The target is a pyridoxamine 5'-phosphate oxidase family protein from Haloarcula, possibly just one domain of it. The site combines a helical stretch with neighboring strands and loops, and a 94-residue minibinder approaches it mainly through its second and fourth helices. All structures here are models, so every effect on binding is a prediction rather than a measurement.

Target sequence: MSGDGTVEMTGTEIGRFLETNGFGVLSLAATARPYAIPVSYVYDETRSEFLLRLGHLETSEKDTYLDESTPARLVVFDGAAGPRSVICDGQLNELEKTDLSPHRIEVLGAGETPAFDIWEADKERFDVSVHCLQETELSGRKAVPAGD

Starting binder: SSKKVIKELKKRLLKYAKELEKLVEKGDPKADDVFQKMFRLMYLEFPESLENPKVMEIYELLREAYIFHLRGPHPYKKKQLKIIKEIKKRIKKL

Co-folded model of the target and the binder:
């Protein structure tokens, strides 16, 4: 058996993949209980971080799963033409106004995926917060065509 | 000169601030474009103006309005509008 049917993506391939995708699953944990939600993101390759809008349902869930700096995993995948996946492990931090450097503002404005659910959703229960996920590890794998 | 820079900044920034207010009032996502134009004006086009403390205070208010914009238009519309009105007031005093 020559392999598991996947190969590592290069850094360039990962960057392009993340730029063409703007949606992933953010995974958190408290004790042994997992928590996973879909998020939209903007990837900032220069600073090795993702800027996220994190909608959370209740204050108690925020208290349960989020800290000052929270270990988190972001998974981005695409099963269409040539399946690919990227996994980022990192530290999740909420951004305040003083954290919005000119560079981060530029990155947020360059994002291609509008947060339509924020503009369309009018639910009192939902409070969207802005976070950065500072990567500590970033890797990608892509499918290899079956051998002929 | 410094005075010429502030005068030009005042004129252009006030125009954008009025436009921003209208778009935020309507909940129009094009508000994001106007935020970006205002930041670029202050940071890229006239960066030396930020040495003026009154200009820096306006910049800080704009960042505050922007973080609320990012968090969503519906729950923060009133807060955004209050800050934008204060921005307009301070721009006029430049």
């Amino acid at each position: 058996m020559s392999g598991d049917g996947t190969v590592e993506m290069t850094g360039t391939e990962i960057g392009r993949f993340l730029e063409t995708n703007g949606f992933g699953v953010l995974s958190l944990a408290a004790t042994a209980r997992p928590y996973a939600i879909p998020v939209s993101y903007v990837y900032d390759e220069t600073r090795s971080e993702f800027l996220l809008r994190l909608g959370h349902l209740e204050t108690s869930e925020k208290d349960t799963y989020l800290d000052e700096s929270t270990p988190a995993r972001l998974v981005v995948f695409d099963g269409a033409a040539g399946p690919r996946s990227v996994i980022c492990d990192g530290q999740l931090n909420e951004l305040e106004k003083t954290d919005l450097s000119p560079h981060r503002i530029e990155v947020l404005g360059a994002g291609e995926t509008p947060a339509f659910d924020i503009w369309e959703a009018d639910k009192e229960r939902f409070d969207v917060s802005v976070h950065c996920l500072q990567e500590t590890e970033l890797s990608g794998r892509k499918a290899v065509p079956a051998g002929d | 000169s410094s005075k010429k820079v502030i005068k030009e900044l005042k004129k252009r920034l006030l125009k954008y601030a009025k436009e921003l207010e209208k778009l935020v009032e309507k909940g129009d996502p094009k508000a994001d474009d106007v935020f970006q134009k205002m930041f670029r004006l202050m940071y890229l086009e006239f960066p030396e103006s930020l040495e003026n403390p009154k200009v820096m205070e306006i910049y800080e208010l704009l960042r505050e309005a922007y973080i609320f914009h990012l968090r969503g238009p519906h729950p923060y519309k009133k807060k955004q509008l209050k800050i934008i009105k204060e921005i307009k007031k301070r721009i006029k005093k430049l």

Each step mutates the binder and compares the result with the parent sequence, meaning the best design so far.

The first step is E64D. Glu64, in the binder's fourth helix, lies against target Lys97 and forms a salt bridge with it. The mutation is predicted to weaken binding severely, and the model no longer places the binder reliably. Aspartate keeps the charge but is one carbon shorter, so it may lack the reach.

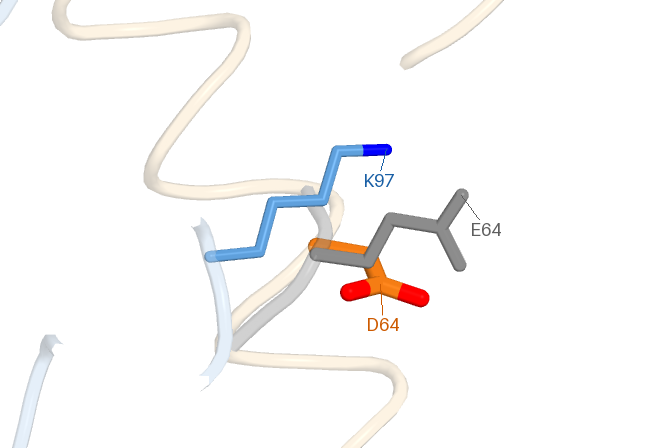
E64D near target Lys97, with the old side chain in gray, the new one in orange and target residues in blue. Throughout, dashed lines are the polar contacts of just the one model drawn; the text follows the consensus of the predictions, so the two can differ.

Next comes G27F/Q36L/H69Y. Gly27, in a loop, grazes target Trp119, while His69, in the fourth helix, has no lasting contact. Gln36, in the second helix, hydrogen-bonds to the backbone of target Ile105 and rests on Gly109. Predicted binding is essentially unchanged, and the parent stays. Neither new ring engages the target, and Leu36 lies against target Glu106 and Gly109. Binder Tyr43 gains contact with target Ile105 and a hydrogen bond to Glu106, while binder Arg63 leaves Ile105 and binder Arg71 loses its salt bridge to Asp127. Gains and losses may cancel.

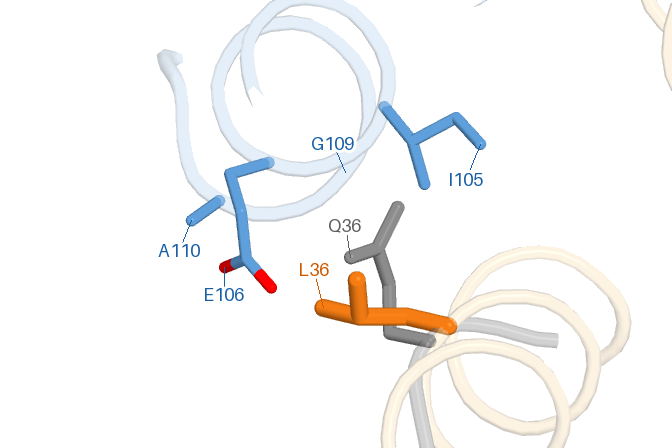
Q36L beside target Ile105, Glu106 and Gly109.

Y66F removes the hydroxyl from Tyr66, a fourth-helix residue resting on target Ile105. The variant is predicted to bind far more weakly, with no dependable placement. The contacts do not explain this, since the hydroxyl has no identified partner on the target.

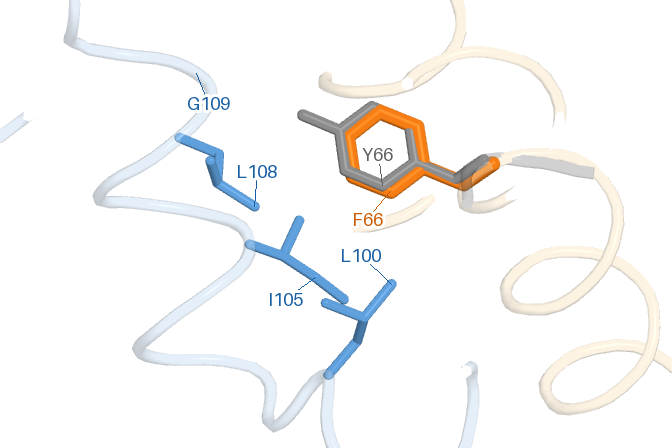
Y66F among target Leu100, Ile105 and Leu108.

Y66V replaces the same ring, which meets target Ile105, with a small branched side chain. This is expected to hurt greatly, and the binding mode is again uncertain. Lost bulk could contribute, but phenylalanine also fares poorly, suggesting a preference for tyrosine as a whole.

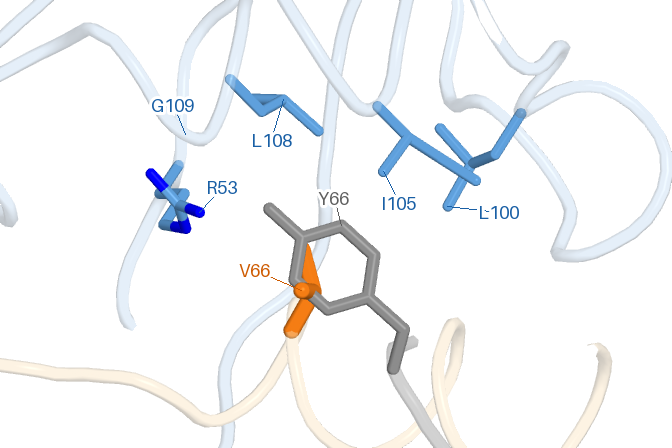
Y66V with target Arg53, Leu100, Ile105 and Leu108.

E60I changes a fourth-helix glutamate that has no persistent target contact. It underperforms in silico by a wide margin and yields no trustworthy complex. No lost contact accounts for this, although isoleucine, a poorer helix former, might disturb the binder itself.

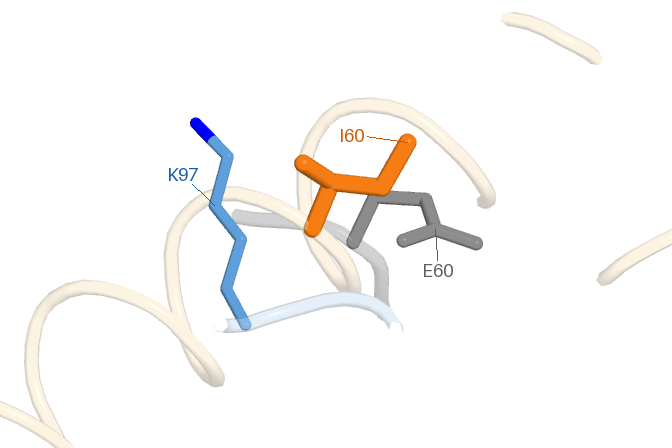
E60I in the vicinity of target Lys97.

In D28E/Y43S/Y59T, loop residue Asp28 brushes target Trp119, second-helix Tyr43 sits on target Pro102, and fourth-helix Tyr59 lightly touches Pro102 and Ile105. The combination is predicted to weaken binding sharply, leaving the binder's position unresolved. Removing both rings may uncover a nonpolar patch, but the mutations cannot be judged separately.

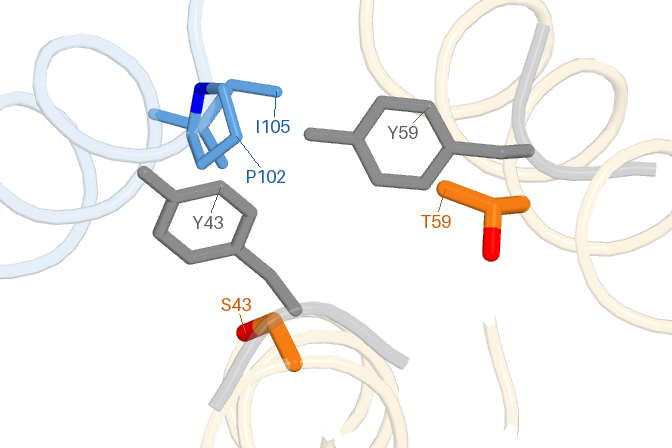
Y43S and Y59T near target Pro102 and Ile105.

P73L alters the loop after the fourth helix, where Pro73 leans on target Ile118 and Trp119. It performs about like the parent in silico and is not kept. Leu73 makes no lasting contact, so that patch probably contributes little.

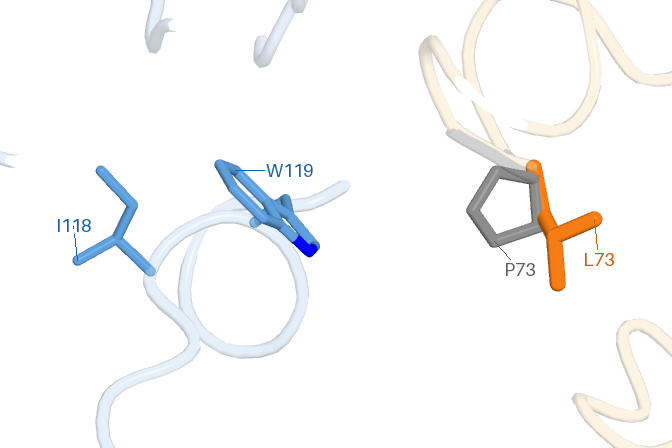
P73L beside target Ile118 and Trp119.

The next step is P29E/R63L/H74K. Pro29, in the second helix, rests on target Trp119, and loop residue His74 skims Ile118 and Trp119. Arg63, in the fourth helix, hydrogen-bonds to the backbone of target Lys97 and Leu100 and lies against Leu100 and Ile105. The variant is predicted to bind more tightly and becomes the parent sequence. Glu29 and Lys74 stay clear of the target, Leu63 settles against target Lys97, and binder Glu64 draws away from that lysine. Leucine may suit the lysine's hydrocarbon stem while removing a nearby positive charge, but the credit belongs to the three mutations together.

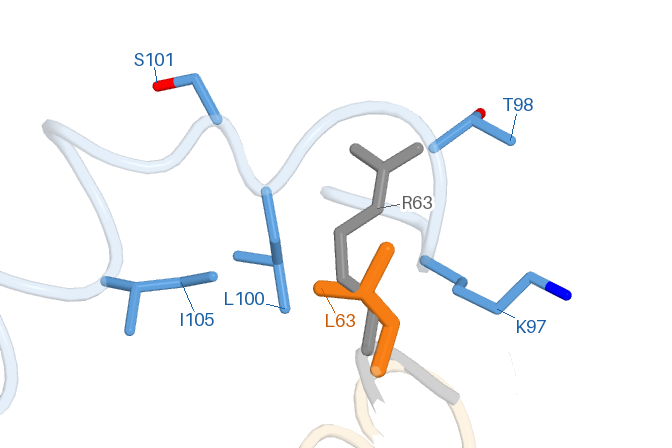
R63L among target Lys97, Leu100 and Ile105.

Y76H changes a loop tyrosine that hydrogen-bonds to target Asp127. A large loss of binding is predicted, and the model cannot settle on an arrangement. Histidine can also donate a hydrogen bond, but it may be too short to reach the carboxylate.

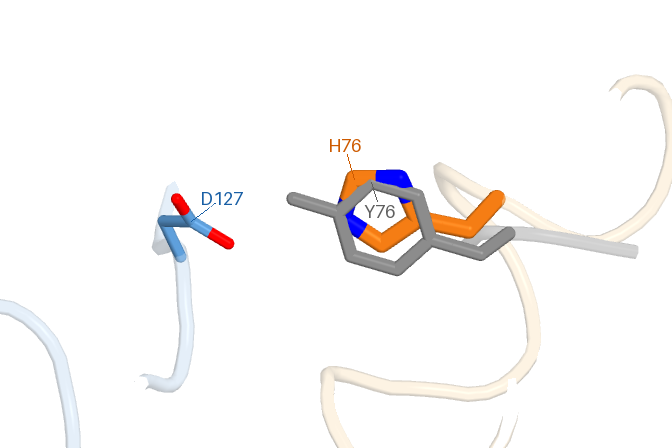
Y76H near target Asp127, with the designs superimposed.

Y43V/L44E/L63F changes Tyr43, which covers target Pro102, its neighbor Leu44, which has no steady partner, and Leu63, which meets target Lys97. The set is expected to hurt badly and gives no reliable complex. Lost coverage of the proline or crowding at position 63 could be responsible, as could the added charge.

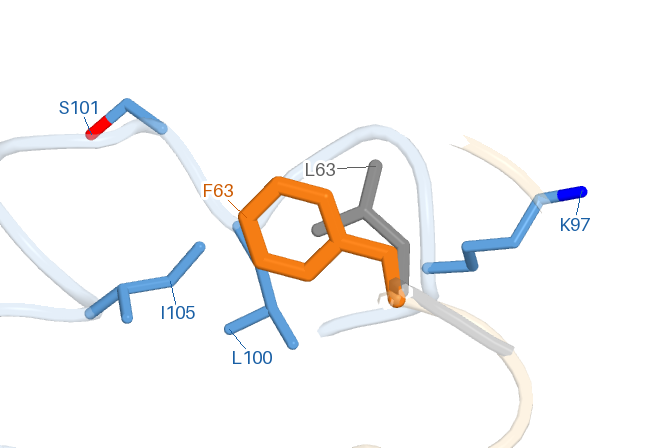
L63F near target Lys97, Leu100 and Ile105, with the designs superimposed.

L63W changes only the leucine lying against target Lys97. It strongly underperforms in silico, with the binder's placement in doubt. The bulky indole probably does not fit where leucine does.

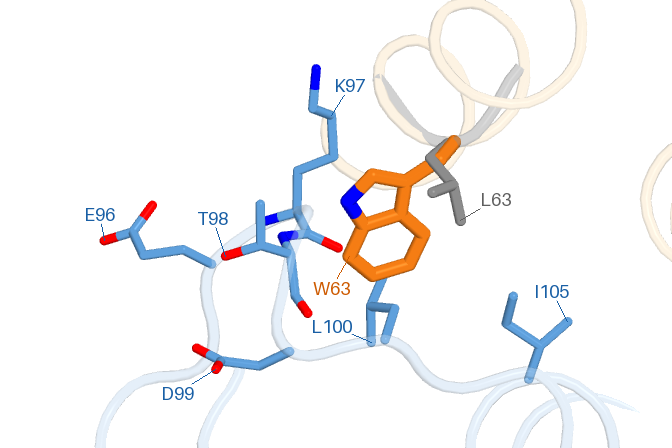
L63W beside target Lys97, Asp99 and Leu100, with the designs superimposed.

Y43M/L63Y/E64Q replaces Tyr43 over target Pro102, Leu63 against target Lys97, and Glu64, which now only grazes that lysine. Binding is predicted to be much weaker, and no convincing arrangement emerges. Every aromatic variant at position 63 has fared poorly, consistent with limited room, though here the lost ring at 43 or charge at 64 may also matter.

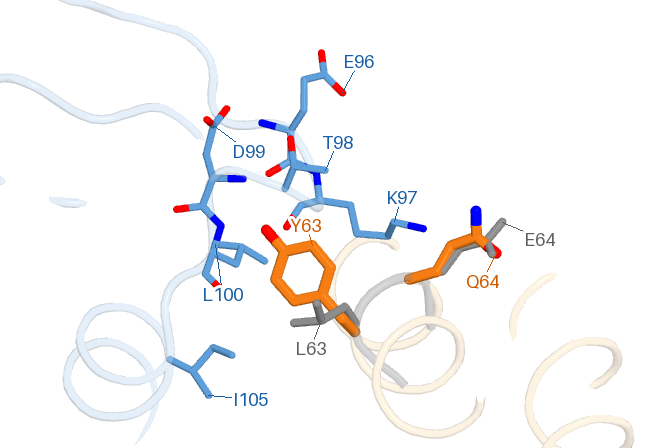
L63Y and E64Q near target Glu96, Lys97 and Leu100, with the designs superimposed.

Q36N/L70Q/Y76H involves Gln36, bonded to the backbone of target Ile105, and Tyr76, bonded to target Asp127. Leu70, in the fourth helix, rests on target Leu108 and Val130 and hydrogen-bonds through its backbone to Arg53. The variant is predicted to bind far more weakly. It docks differently, with Asn36 just brushing target Ile105 and Glu106, Gln70 grazing Arg53, and His76 unengaged. A polar residue seems ill suited to Leu70's nonpolar surroundings, but Y76H alone already brings a large predicted loss.

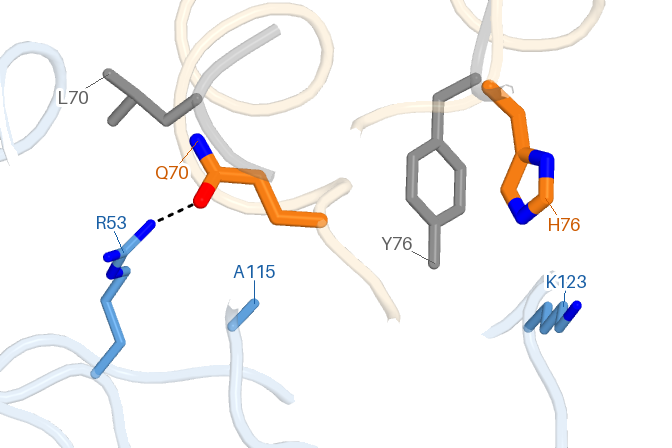
L70Q and Y76H with target Arg53, Ala115 and Lys123, the designs superimposed.

Q36H/Y66I/R71L changes Gln36 and Tyr66, both touching target Ile105, along with Arg71 in the fourth helix. That arginine forms a salt bridge with target Asp127, lies along Val128 and hydrogen-bonds to its backbone, though it also sits near the like charge of target Lys62. The combination is expected to hurt greatly, and its docking is unresolved. Losing Tyr66 might be enough, and leucine cannot replace arginine's polar bonds.

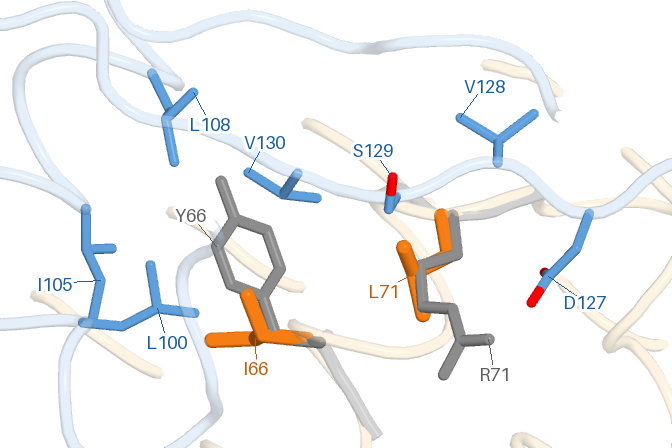
R71L and Y66I near target Ile105, Asp127 and Val128, with the designs superimposed.

R71V changes only the arginine that engages target Asp127 and Val128. It is predicted to weaken binding substantially. Val71 still touches Val128, but the salt bridge is gone and the binder shifts. Binder Tyr76 loses its bond to Asp127, Leu70 trades its hydrogen bond with target Arg53 for simple contact, and binder Lys79 meets target Glu124. The arginine's polar bonds appear to hold this end in register, outweighing any repulsion from Lys62.

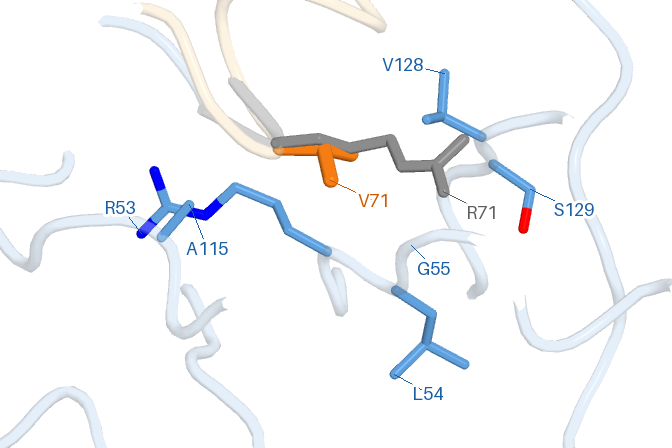
R71V with target Arg53, Val128 and Ser129, the designs superimposed.

I67W enlarges a fourth-helix isoleucine that rests on target Leu100. The variant outperforms the parent in silico and takes its place. Trp67 spreads across target Leu95, Glu96, Lys97, Leu100 and Val130. Binder Leu63 now reaches Leu100 too, while Arg71's side chain lifts off Val128. The broad ring probably covers surface that isoleucine leaves exposed.

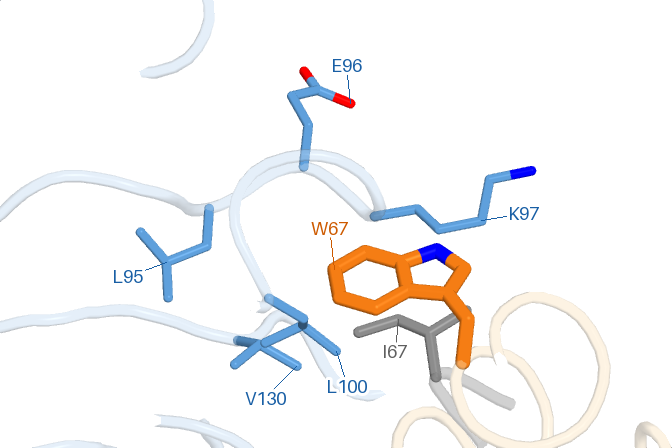
I67W among target Leu95, Glu96, Lys97, Leu100 and Val130.

P75K replaces a loop proline that lightly touches target Glu124 and Phe126. Predicted binding hardly moves, so the parent stays. Lys75 forms a salt bridge with target Asp127 and a hydrogen bond to the backbone of Phe126. The cost of shedding water and loosening the loop may offset these bonds.

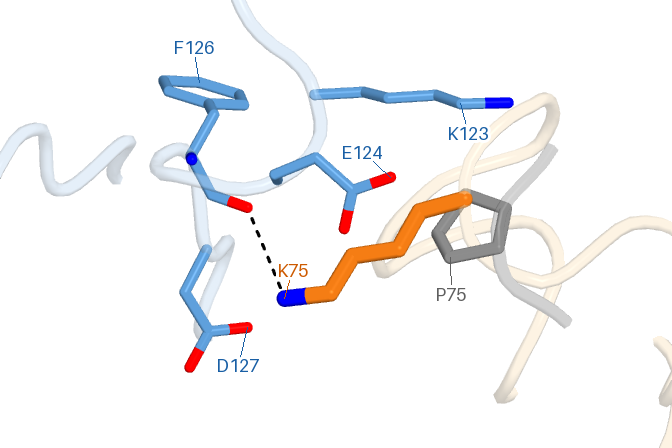
P75K near target Glu124, Phe126 and Asp127.

W67H puts a smaller, polar ring in place of the tryptophan spanning target Leu95, Glu96, Lys97, Leu100 and Val130. It is expected to neither help nor hurt and is not adopted. His67 loses Val130 but keeps Glu96, Lys97 and Leu100, and hydrogen-bonds to the backbone of Leu95. Binder Glu64 forms a salt bridge with target Lys97 and Leu70 reaches target Leu100, while Leu63 loses its contacts and Arg71 its backbone bond to Val128. New polar bonds may compensate for reduced coverage.

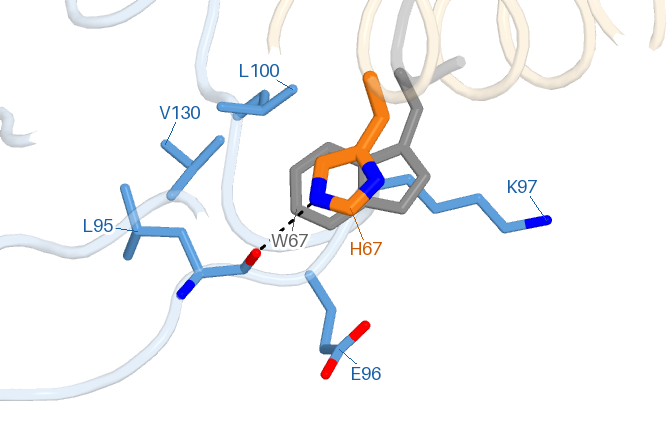
W67H with target Leu95, Glu96, Lys97, Leu100 and Val130.

The best design overall carries P29E/R63L/I67W/H74K. It is predicted to bind far more tightly than the starting binder, and its interface is modeled with confidence.

Final binder: SSKKVIKELKKRLLKYAKELEKLVEKGDEKADDVFQKMFRLMYLEFPESLENPKVMEIYELLLEAYWFHLRGPKPYKKKQLKIIKEIKKRIKKL

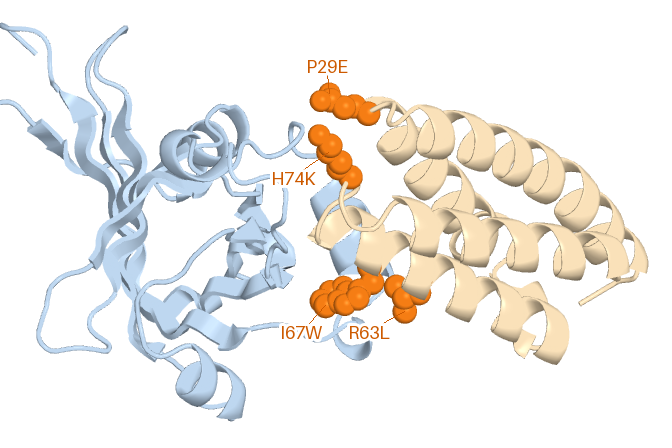
The whole final complex, with the target in pale blue, the binder in pale orange and the side chains that differ from the start as orange spheres.

For this target, the predictions favor an interface carried mainly by the binder's fourth helix. Position 67 suits a ring over target Leu95, Lys97 and Leu100, with histidine doing about as well as tryptophan. Position 63 favors leucine, although it arrives with other mutations, and seems to have little room for aromatics. Position 66 favors tyrosine beside target Leu100 and Ile105. At target Asp127, the models prefer the long polar side chains of Arg71 and Tyr76.

Binder Gln36, Phe39, Tyr43 and Leu70 complete the interface around target Pro102, Ile105 and Leu108. Their individual importance is less certain, since none is mutated alone and leucine at 36 is tolerated in combination. Contacts with target Ile118 and Trp119 appear dispensable, and an extra salt bridge from position 75 brings no predicted gain. The predictions argue against shortening Glu64, putting isoleucine at 60, or replacing Tyr66, Arg71 or Tyr76, even with side chains that look chemically similar.